# Design review: a minibinder against nucleoside 2-deoxyribosyltransferase

The target was nucleoside 2-deoxyribosyltransferase from Bacillota.

Target sequence: MGNRIYLAGFEVFYPNALEIGANLKAECAEHGFVGLFPMDNVINKQPGRSKMEIASDIFHANIKLIENSDIIAANLNSFRGAEPDSGTVFEVGYACALGKKLYGYMSDDSLIWEKVAKHWGDVRLGDNGRYVDKKGMHIENLGMPINLMLGVPVKIVIGTFEDCLIQIAKDQAETAQ

Starting binder sequence: MKLTDIFLMYVRRILARRDYSNDELDRLAANFKANLREGFPAGHPDALEAMAEVDALADQYRK

Backbone model:
Amino acid sequence: MGNRIYLAGFEVFYPNALEIGANLKAECAEHGFVGLFPMDNVINKQPGRSKMEIASDIFHANIKLIENSDIIAANLNSFRGAEPDSGTVFEVGYACALGKKLYGYMSDDSLIWEKVAKHWGDVRLGDNGRYVDKKGMHIENLGMPINLMLGVPVKIVIGTFEDCLIQIAKDQAETAQ
Amino acid sequence: MKLTDIFLMYVRRILARRDYSNDELDRLAANFKANLREGFPAGHPDALEAMAEVDALADQYRK
Repeated sequence: MGNRIYLAGFEVFYPNALEIGANLKAECAEHGFVGLFPMDNVINKQPGRSKMEIASDIFHANIKLIENSDIIAANLNSFRGAEPDSGTVFEVGYACALGKKLYGYMSDDSLIWEKVAKHWGDVRLGDNGRYVDKKGMHIENLGMPINLMLGVPVKIVIGTFEDCLIQIAKDQAETAQ
Repeated sequence: MKLTDIFLMYVRRILARRDYSNDELDRLAANFKANLREGFPAGHPDALEAMAEVDALADQYRK
């Protein structure tokens, strides 16, 4: 039974990201897991490299962490809008292609059109019974709190990261029976 | 403040929260040390010091 979890999410963008990562890893340890946090690598301290070389190093290091994981736990809370962090979504997609176990957590279980209304306003019910945004574009309404490309393959946990870990542990215990 | 001091602060909180069996303490200590090893280069002095402290902390709770 695999116990290595890649910790995908926008936590890396906080000023205290290393502190947050340490806390997430301690939570992983409490629940029997090893947390792989994107800022665990040291390559971010390579002076004299171009921005693109640094970005490439970070990308490949994070790809390696995902490849070495058994499970993805993705923070799918809205980030700078109605959608989750795009880097996180890419990492989930990559993990999906590798056949990893996919978990995501969010605190807001409202439907996509409700989130669009909250962040952008001007949502209305169109003539065909579909919600539309300010530009008249259809808003997905499949009973999920997130886009179907995530909602289908990812087990969504409404709650905190620790709630996500509890669900992962529960699922592993049921499989091991 | 070292990054490992932050991790150890959380370790102390976890260990103080419940009455763990010795087997549970062994598993927790192993898990905490595995997370420290993953987070640092092999042989890093801060990680080695923190792993020793994990063992000392867990020992305080043994029956």

All structures and binding effects here are model predictions, and experiments might show something different.

## The two contact helices

The first mutant was Phe7→Leu/Glu38→Met. Binder Phe7, on helix 1, had rested against target Lys25 and Ala26, while Glu38, on helix 2, had formed a salt bridge with target Arg4 and touched Val34 and Leu36. What the pair did to predicted binding, relative to the starting design, was reduce it sharply. No reliable pose emerged. Lost aromatic surface or lost charge could have contributed.

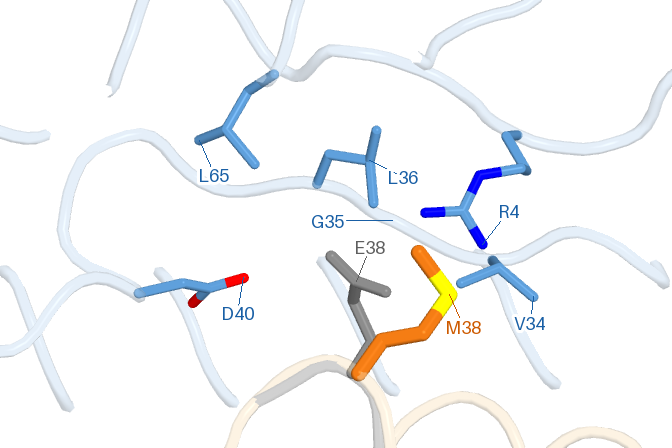
Glu38→Met overlaid on the earlier pose, with the old side chain gray, the new one orange, and target residues including Arg4, Val34 and Leu36 blue. Here and below, any dashes link polar atoms that lie close in one sampled model; the text counts only contacts that most of the models share.

Phe32→Asn/Glu38→Asp shortened the same glutamate and replaced a helix 2 ring that had covered target Ala29. Modelled engagement fell far below that of the start. The binder could not be placed with confidence, perhaps because a polar amide was a poor partner for alanine's methyl group.

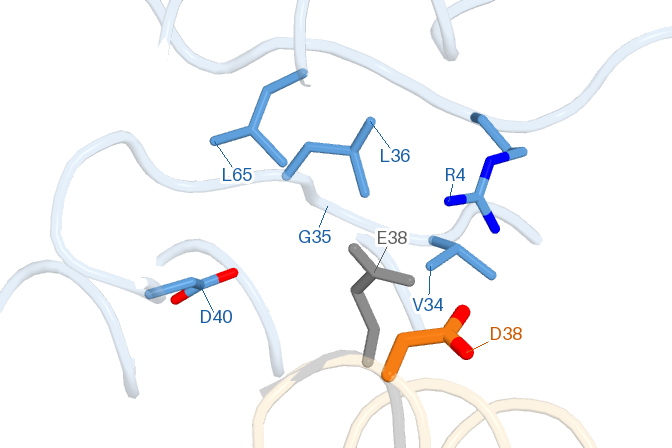
Glu38→Asp overlaid on the earlier pose, near target Arg4, Val34 and Leu36.

Leu3→Tyr/Phe7→Lys/Glu38→Trp revisited binder positions 7 and 38 and also altered Leu3, which had met target Leu18. This combination was expected to bind much more weakly. Its placement was uncertain, though a lysine beside target Lys25 may have been repelled, and the two large rings may have fitted poorly.

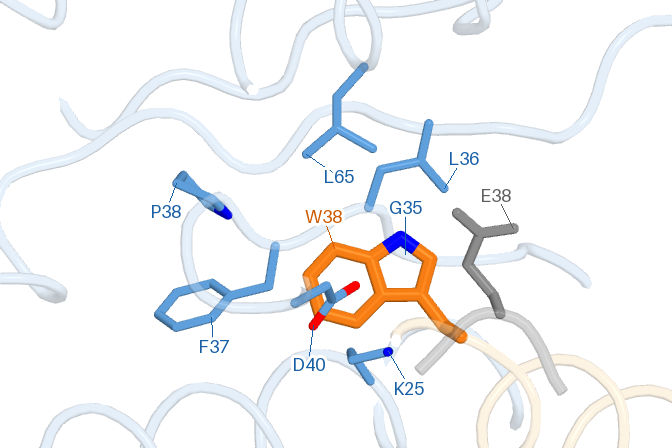
Glu38→Trp overlaid on the earlier pose, near target Lys25, Leu36 and Asp40.

Tyr10→Ile/Ile14→Met/Arg17→Glu lay farther along helix 1. Binder Tyr10 and Ile14 had shared target Ala26, Ile14 had also touched target Glu30, and Arg17 had paired with that glutamate's charge. What these changes did was greatly weaken predicted binding. There was no dependable pose, but turning a salt bridge into two facing acids was a plausible cause.

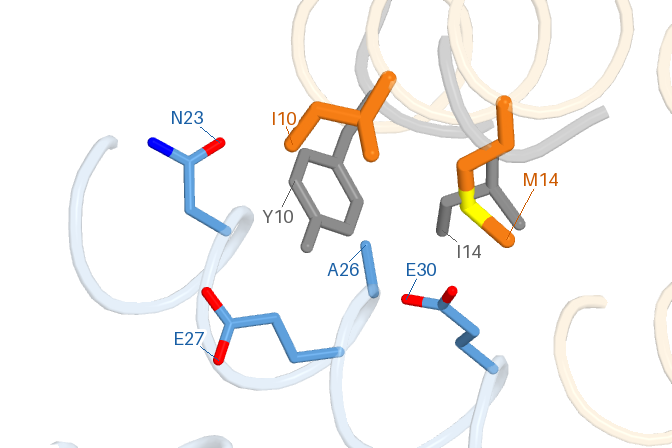
Tyr10→Ile/Ile14→Met overlaid on the earlier pose, near target Asn23, Ala26 and Glu30.

## Around target Ala29, Lys25 and Ala26

Asn31→Ile replaced a helix 2 residue that had hydrogen-bonded to the backbone of target Ala29 and lain against Ala29 and Gly32. The computed effect on engagement was a large reduction, with no clear docking position. Isoleucine's side chain cannot donate a hydrogen bond, so it probably left that backbone without a partner.

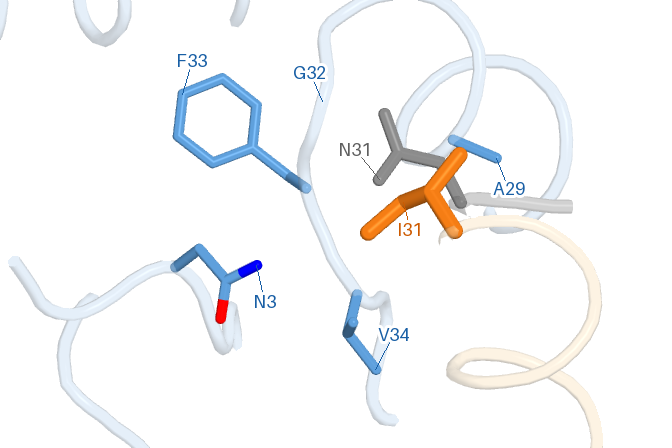
Asn31→Ile beside target Ala29, Gly32, Phe33 and Val34.

Gly39→Ser added a side chain on helix 2 where glycine had only grazed target Lys25 and Asp40. This change improved predicted binding, and the mutant became the current lead. Ser39 formed a hydrogen bond to target Lys25, suggesting that a small hydroxyl was enough to reach the lysine. Serine may also have steadied the helix relative to flexible glycine.

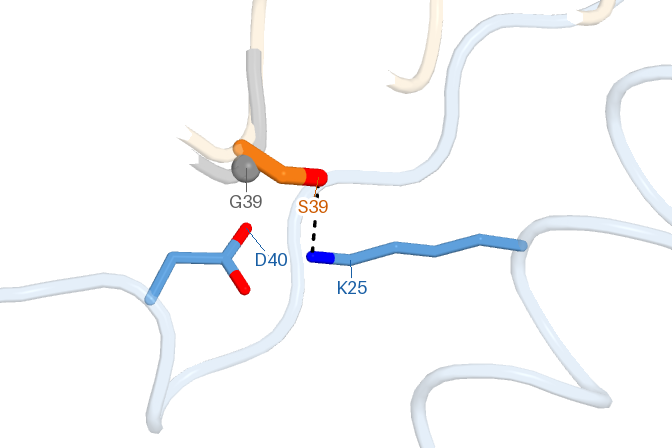
Gly39→Ser beside target Lys25 and Asp40.

Ile14→Thr altered the binder residue lying against target Ala26 and Glu30. What it did to modelled binding, relative to the current lead, was reduce it severely. No trustworthy pose remained. Threonine keeps isoleucine's branching but is smaller and more polar, which suggested that this site needed nonpolar bulk.

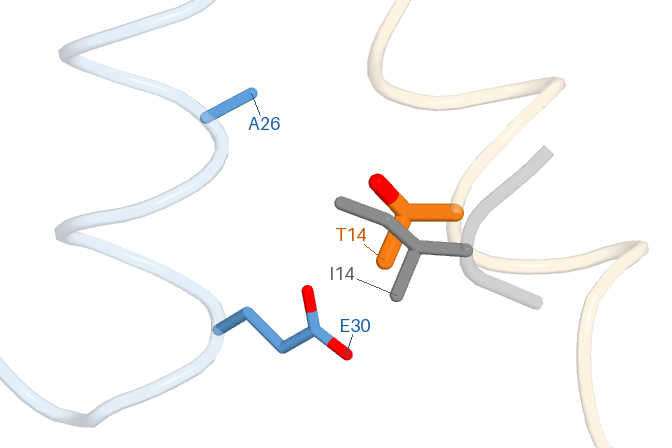
Ile14→Thr beside target Ala26 and Glu30.

Ile14→His/Asn35→Met changed that isoleucine together with binder Asn35, which had hydrogen-bonded from helix 2 to the backbone of target Phe33 and Gly35 and touched Val34. Predicted engagement was greatly reduced, and the pose was unresolved. Methionine could not reproduce the amide's bonds, and histidine put polarity at position 14, so either might have been responsible.

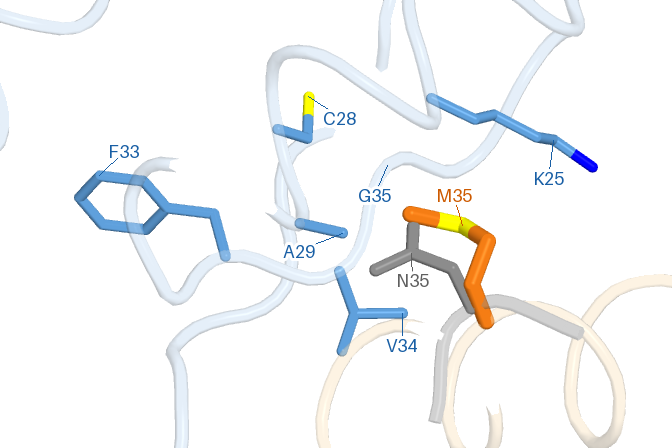
Asn35→Met beside target Phe33, Val34 and Gly35.

Asn31→Trp/Ser39→Tyr replaced the binder's hydrogen-bond partners for target Ala29 and Lys25. The pair worsened computed binding markedly. The model found no convincing arrangement, possibly because large rings crowded sites that had held short polar groups.

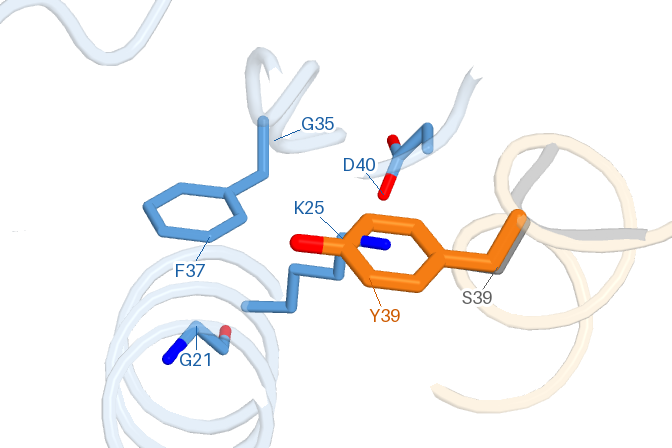
Ser39→Tyr overlaid on the earlier pose, near target Lys25, Phe37 and Asp40.

Asn31→Ile then recurred with Ser39 in place, again replacing the amide bonded to target Ala29. What it did to predicted binding was lower it steeply. The pose was again uncertain, so the serine apparently could not compensate.

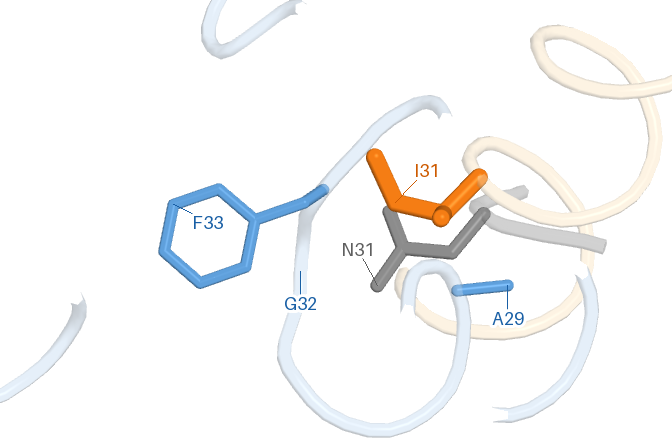
Asn31→Ile beside target Ala29, Gly32 and Phe33.

## The target helix around Glu19 and Asn23

Ile6→Asn/Tyr10→Gly/Tyr20→Lys affected helix 1 and the following loop. In the current lead, binder Ile6 had touched target Glu19, Tyr10 had covered target Ala22, Asn23 and Ala26, and Tyr20 had only brushed target Glu30. The modelled effect was a large loss of engagement, without a reliable pose. Stripping away packing surface and placing glycine within a helix were both likely liabilities.

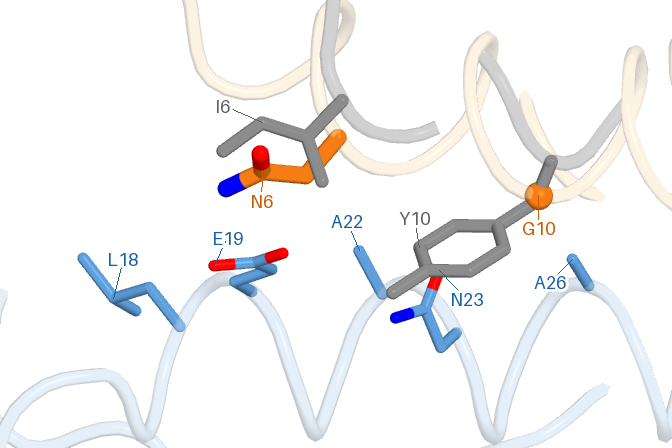
Ile6→Asn/Tyr10→Gly beside target Glu19, Ala22, Asn23 and Ala26.

Tyr10→Phe/His44→Asp removed the hydroxyl from the same ring and changed a binder loop residue that had no lasting target contact. The pair improved predicted binding, and both changes entered the current lead. Phe10 now lay against target Glu19, Ala22 and Asn23, while Asp44 made no steady contact. A wholly nonpolar ring may have settled better on the helix, although an indirect contribution from Asp44 could not be excluded.

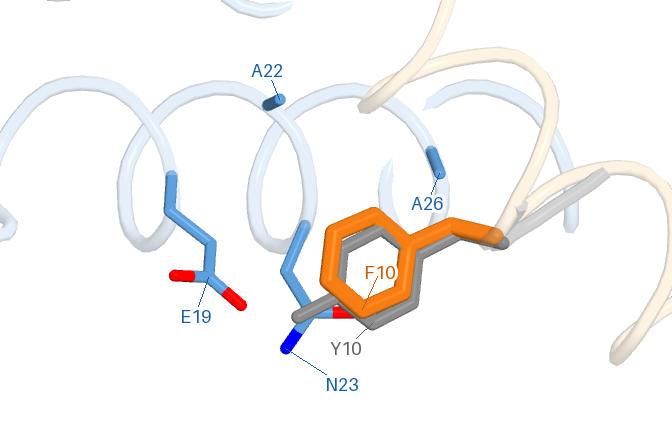
Tyr10→Phe beside target Glu19, Ala22, Asn23 and Ala26.

## Target Ala29, Glu30 and the neighbouring strand

Ile14→Thr/Asn31→Ile/Asp59→Ala altered the binder's contacts with target Ala26, Glu30, Ala29 and Gly32, along with a helix 3 aspartate outside the interface. What this mutant did to computed binding was reduce it heavily. It could not be docked reliably, consistent with the separate results for Ile14→Thr and Asn31→Ile.

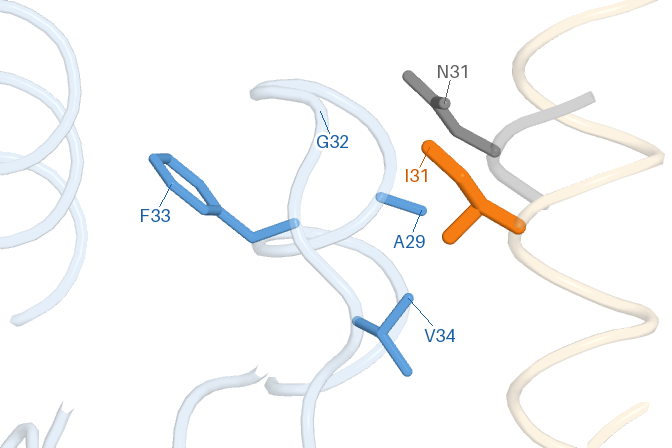
Asn31→Ile beside target Ala29, Gly32, Phe33 and Val34.

Arg17→Lys/Asn31→Ser/Glu38→Ala changed the binder's salt-bridge partners for target Glu30 and Arg4, and its hydrogen-bond donor to target Ala29. Predicted engagement improved, and all three changes were carried forward. Lys17 kept its salt bridge, and Ser31 kept the backbone bond while giving up contact with target Gly32. Ala38 lost its bridge and only skimmed target Val34, Leu36 and Asp40, and binder Phe10 gained contact with target Ala26. Smaller side chains may have let the helices seat better, but no single change could be credited.

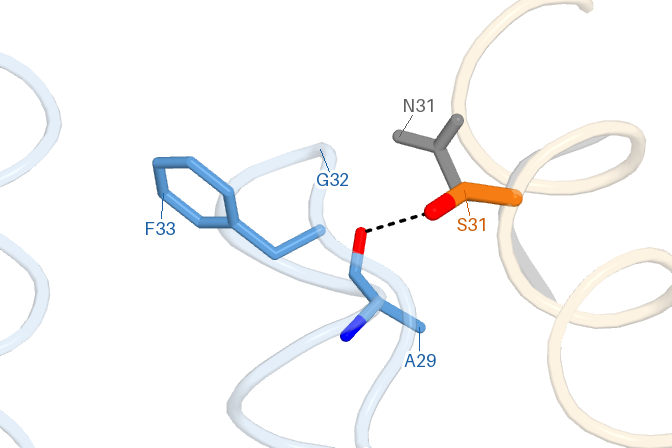
Asn31→Ser beside target Ala29, Gly32 and Phe33.

Phe10→Tyr/Ser31→Ile/Ala42→Pro altered the ring spanning target Glu19 to Ala26, the serine bonded to target Ala29, and a binder loop residue with no steady contact. The combination was expected to bind far more weakly than the current lead. Tyr10 touched only target Asn23 and Ala26, Ile31 met target Ala29 and Gly32 without a hydrogen bond, and Pro42 stayed out of the interface. Binder Leu28 also lost contact with target Glu30. The missing bond and reduced ring coverage were both plausible causes.

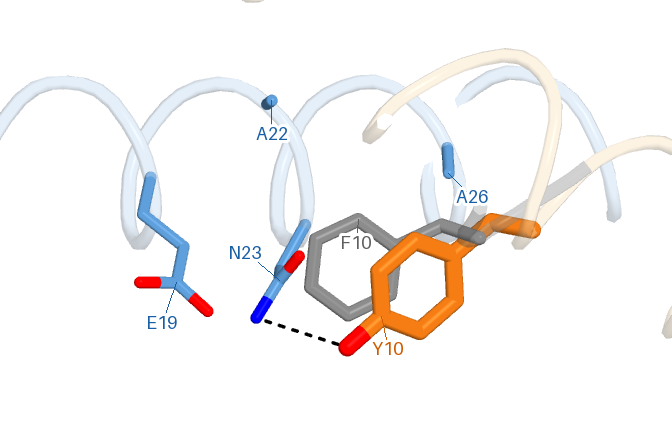
Phe10→Tyr beside target Glu19, Ala22, Asn23 and Ala26.

Ala38→Glu restored the original residue where alanine had made only glancing contact with target Val34, Leu36 and Asp40. What it did to predicted binding was essentially nothing, and the current lead kept alanine. The salt bridge to target Arg4 and the packing against Val34 and Leu36 returned, while binder Phe10 lost target Ala26. Either these effects offset each other or the bridge was worth little.

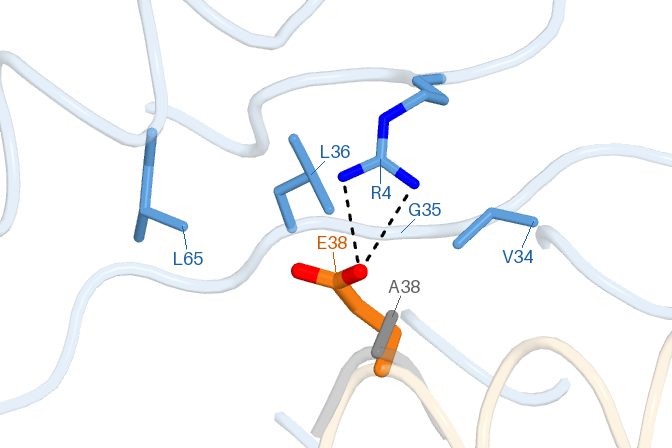
Ala38→Glu beside target Arg4, Val34 and Leu36.

Ala16→Arg/Ser31→Ile changed a helix 1 alanine with no stable target contact and the serine bonded to target Ala29. Modelled engagement was reduced relative to the current lead. Arg16 found no lasting partner, and Ile31 spread over target Ala29, Gly32, Phe33 and Val34. That wider contact apparently did not repay the lost hydrogen bond.

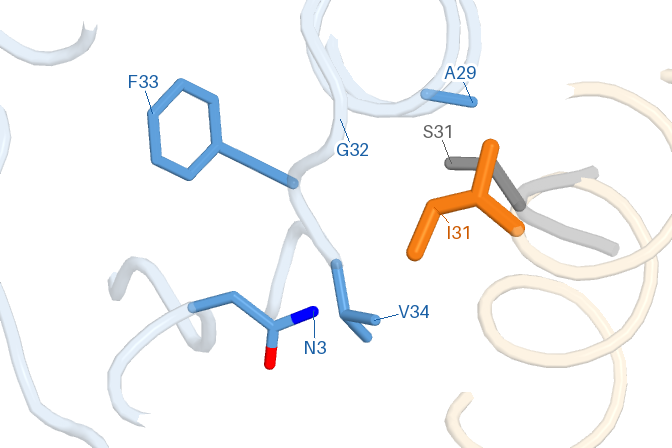
Ser31→Ile beside target Ala29, Gly32, Phe33 and Val34.

Ser31→Ile alone replaced the same hydroxyl at target Ala29. This change worsened predicted binding by a wide margin. Ile31 again touched target Ala29, Gly32, Phe33 and Val34, while binder Ile6 gained target Ala22 and binder Leu28 lost target Glu30. The branched side chain probably shifted the binder as well as removing the bond. The contacts did not clearly explain the milder loss when Arg16 was present.

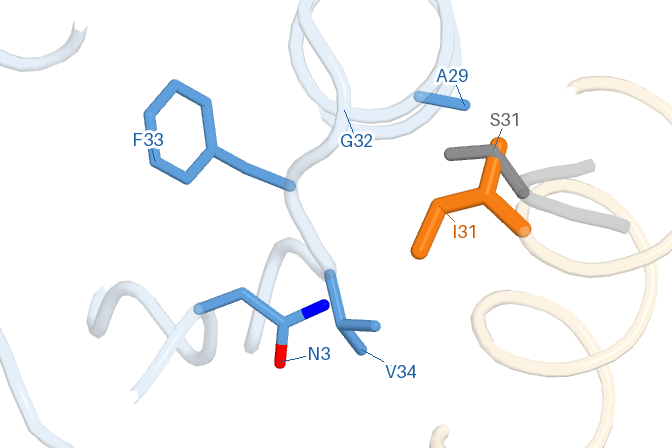
Ser31→Ile beside target Asn3, Ala29, Gly32, Phe33 and Val34.

## The whole interface

The best design carried Tyr10→Phe/Arg17→Lys/Asn31→Ser/Glu38→Ala/Gly39→Ser/His44→Asp. It was predicted to bind far better than the start, with a confidently modelled interface.

Final binder sequence: MKLTDIFLMFVRRILAKRDYSNDELDRLAASFKANLRASFPAGDPDALEAMAEVDALADQYRK

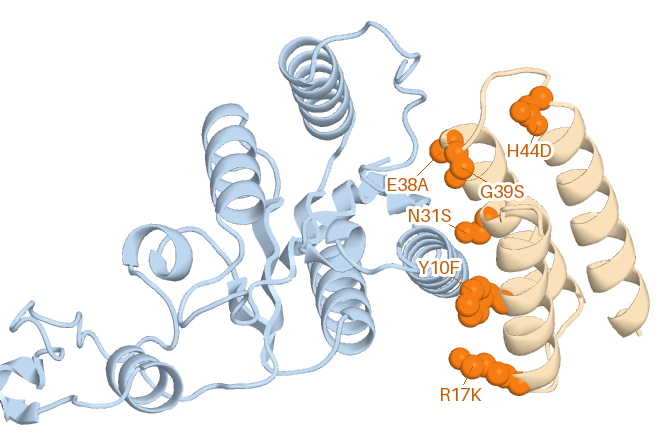
The final complex, with the target pale blue, the binder pale orange, and side chains that differ from the start as orange spheres.

The predictions favored nonpolar coverage of the target helix from Leu18 to Glu30, supplied by binder Leu3, Ile6, Phe7, Phe10, Ile14, Leu28 and Phe32. Of these, only Ile14 was tested alone. Every lead also kept a positive residue at binder position 17, opposite target Glu30.

On helix 2, the predictions favored compact hydrogen-bonding side chains: serine or asparagine at 31 for the backbone of target Ala29, asparagine at 35 for the backbone of target Phe33 and Gly35, and serine at 39 for target Lys25. Binder position 38 accepted alanine and glutamate about equally.

The changes most clearly disfavored were isoleucine at 31, even when it touched more of the target, and threonine at 14. Mutants with several changes gave less direct warnings against large rings at 31 and 39, an acid at 17, methionine at 35, and loss of the aromatic rings at 7, 10 and 32.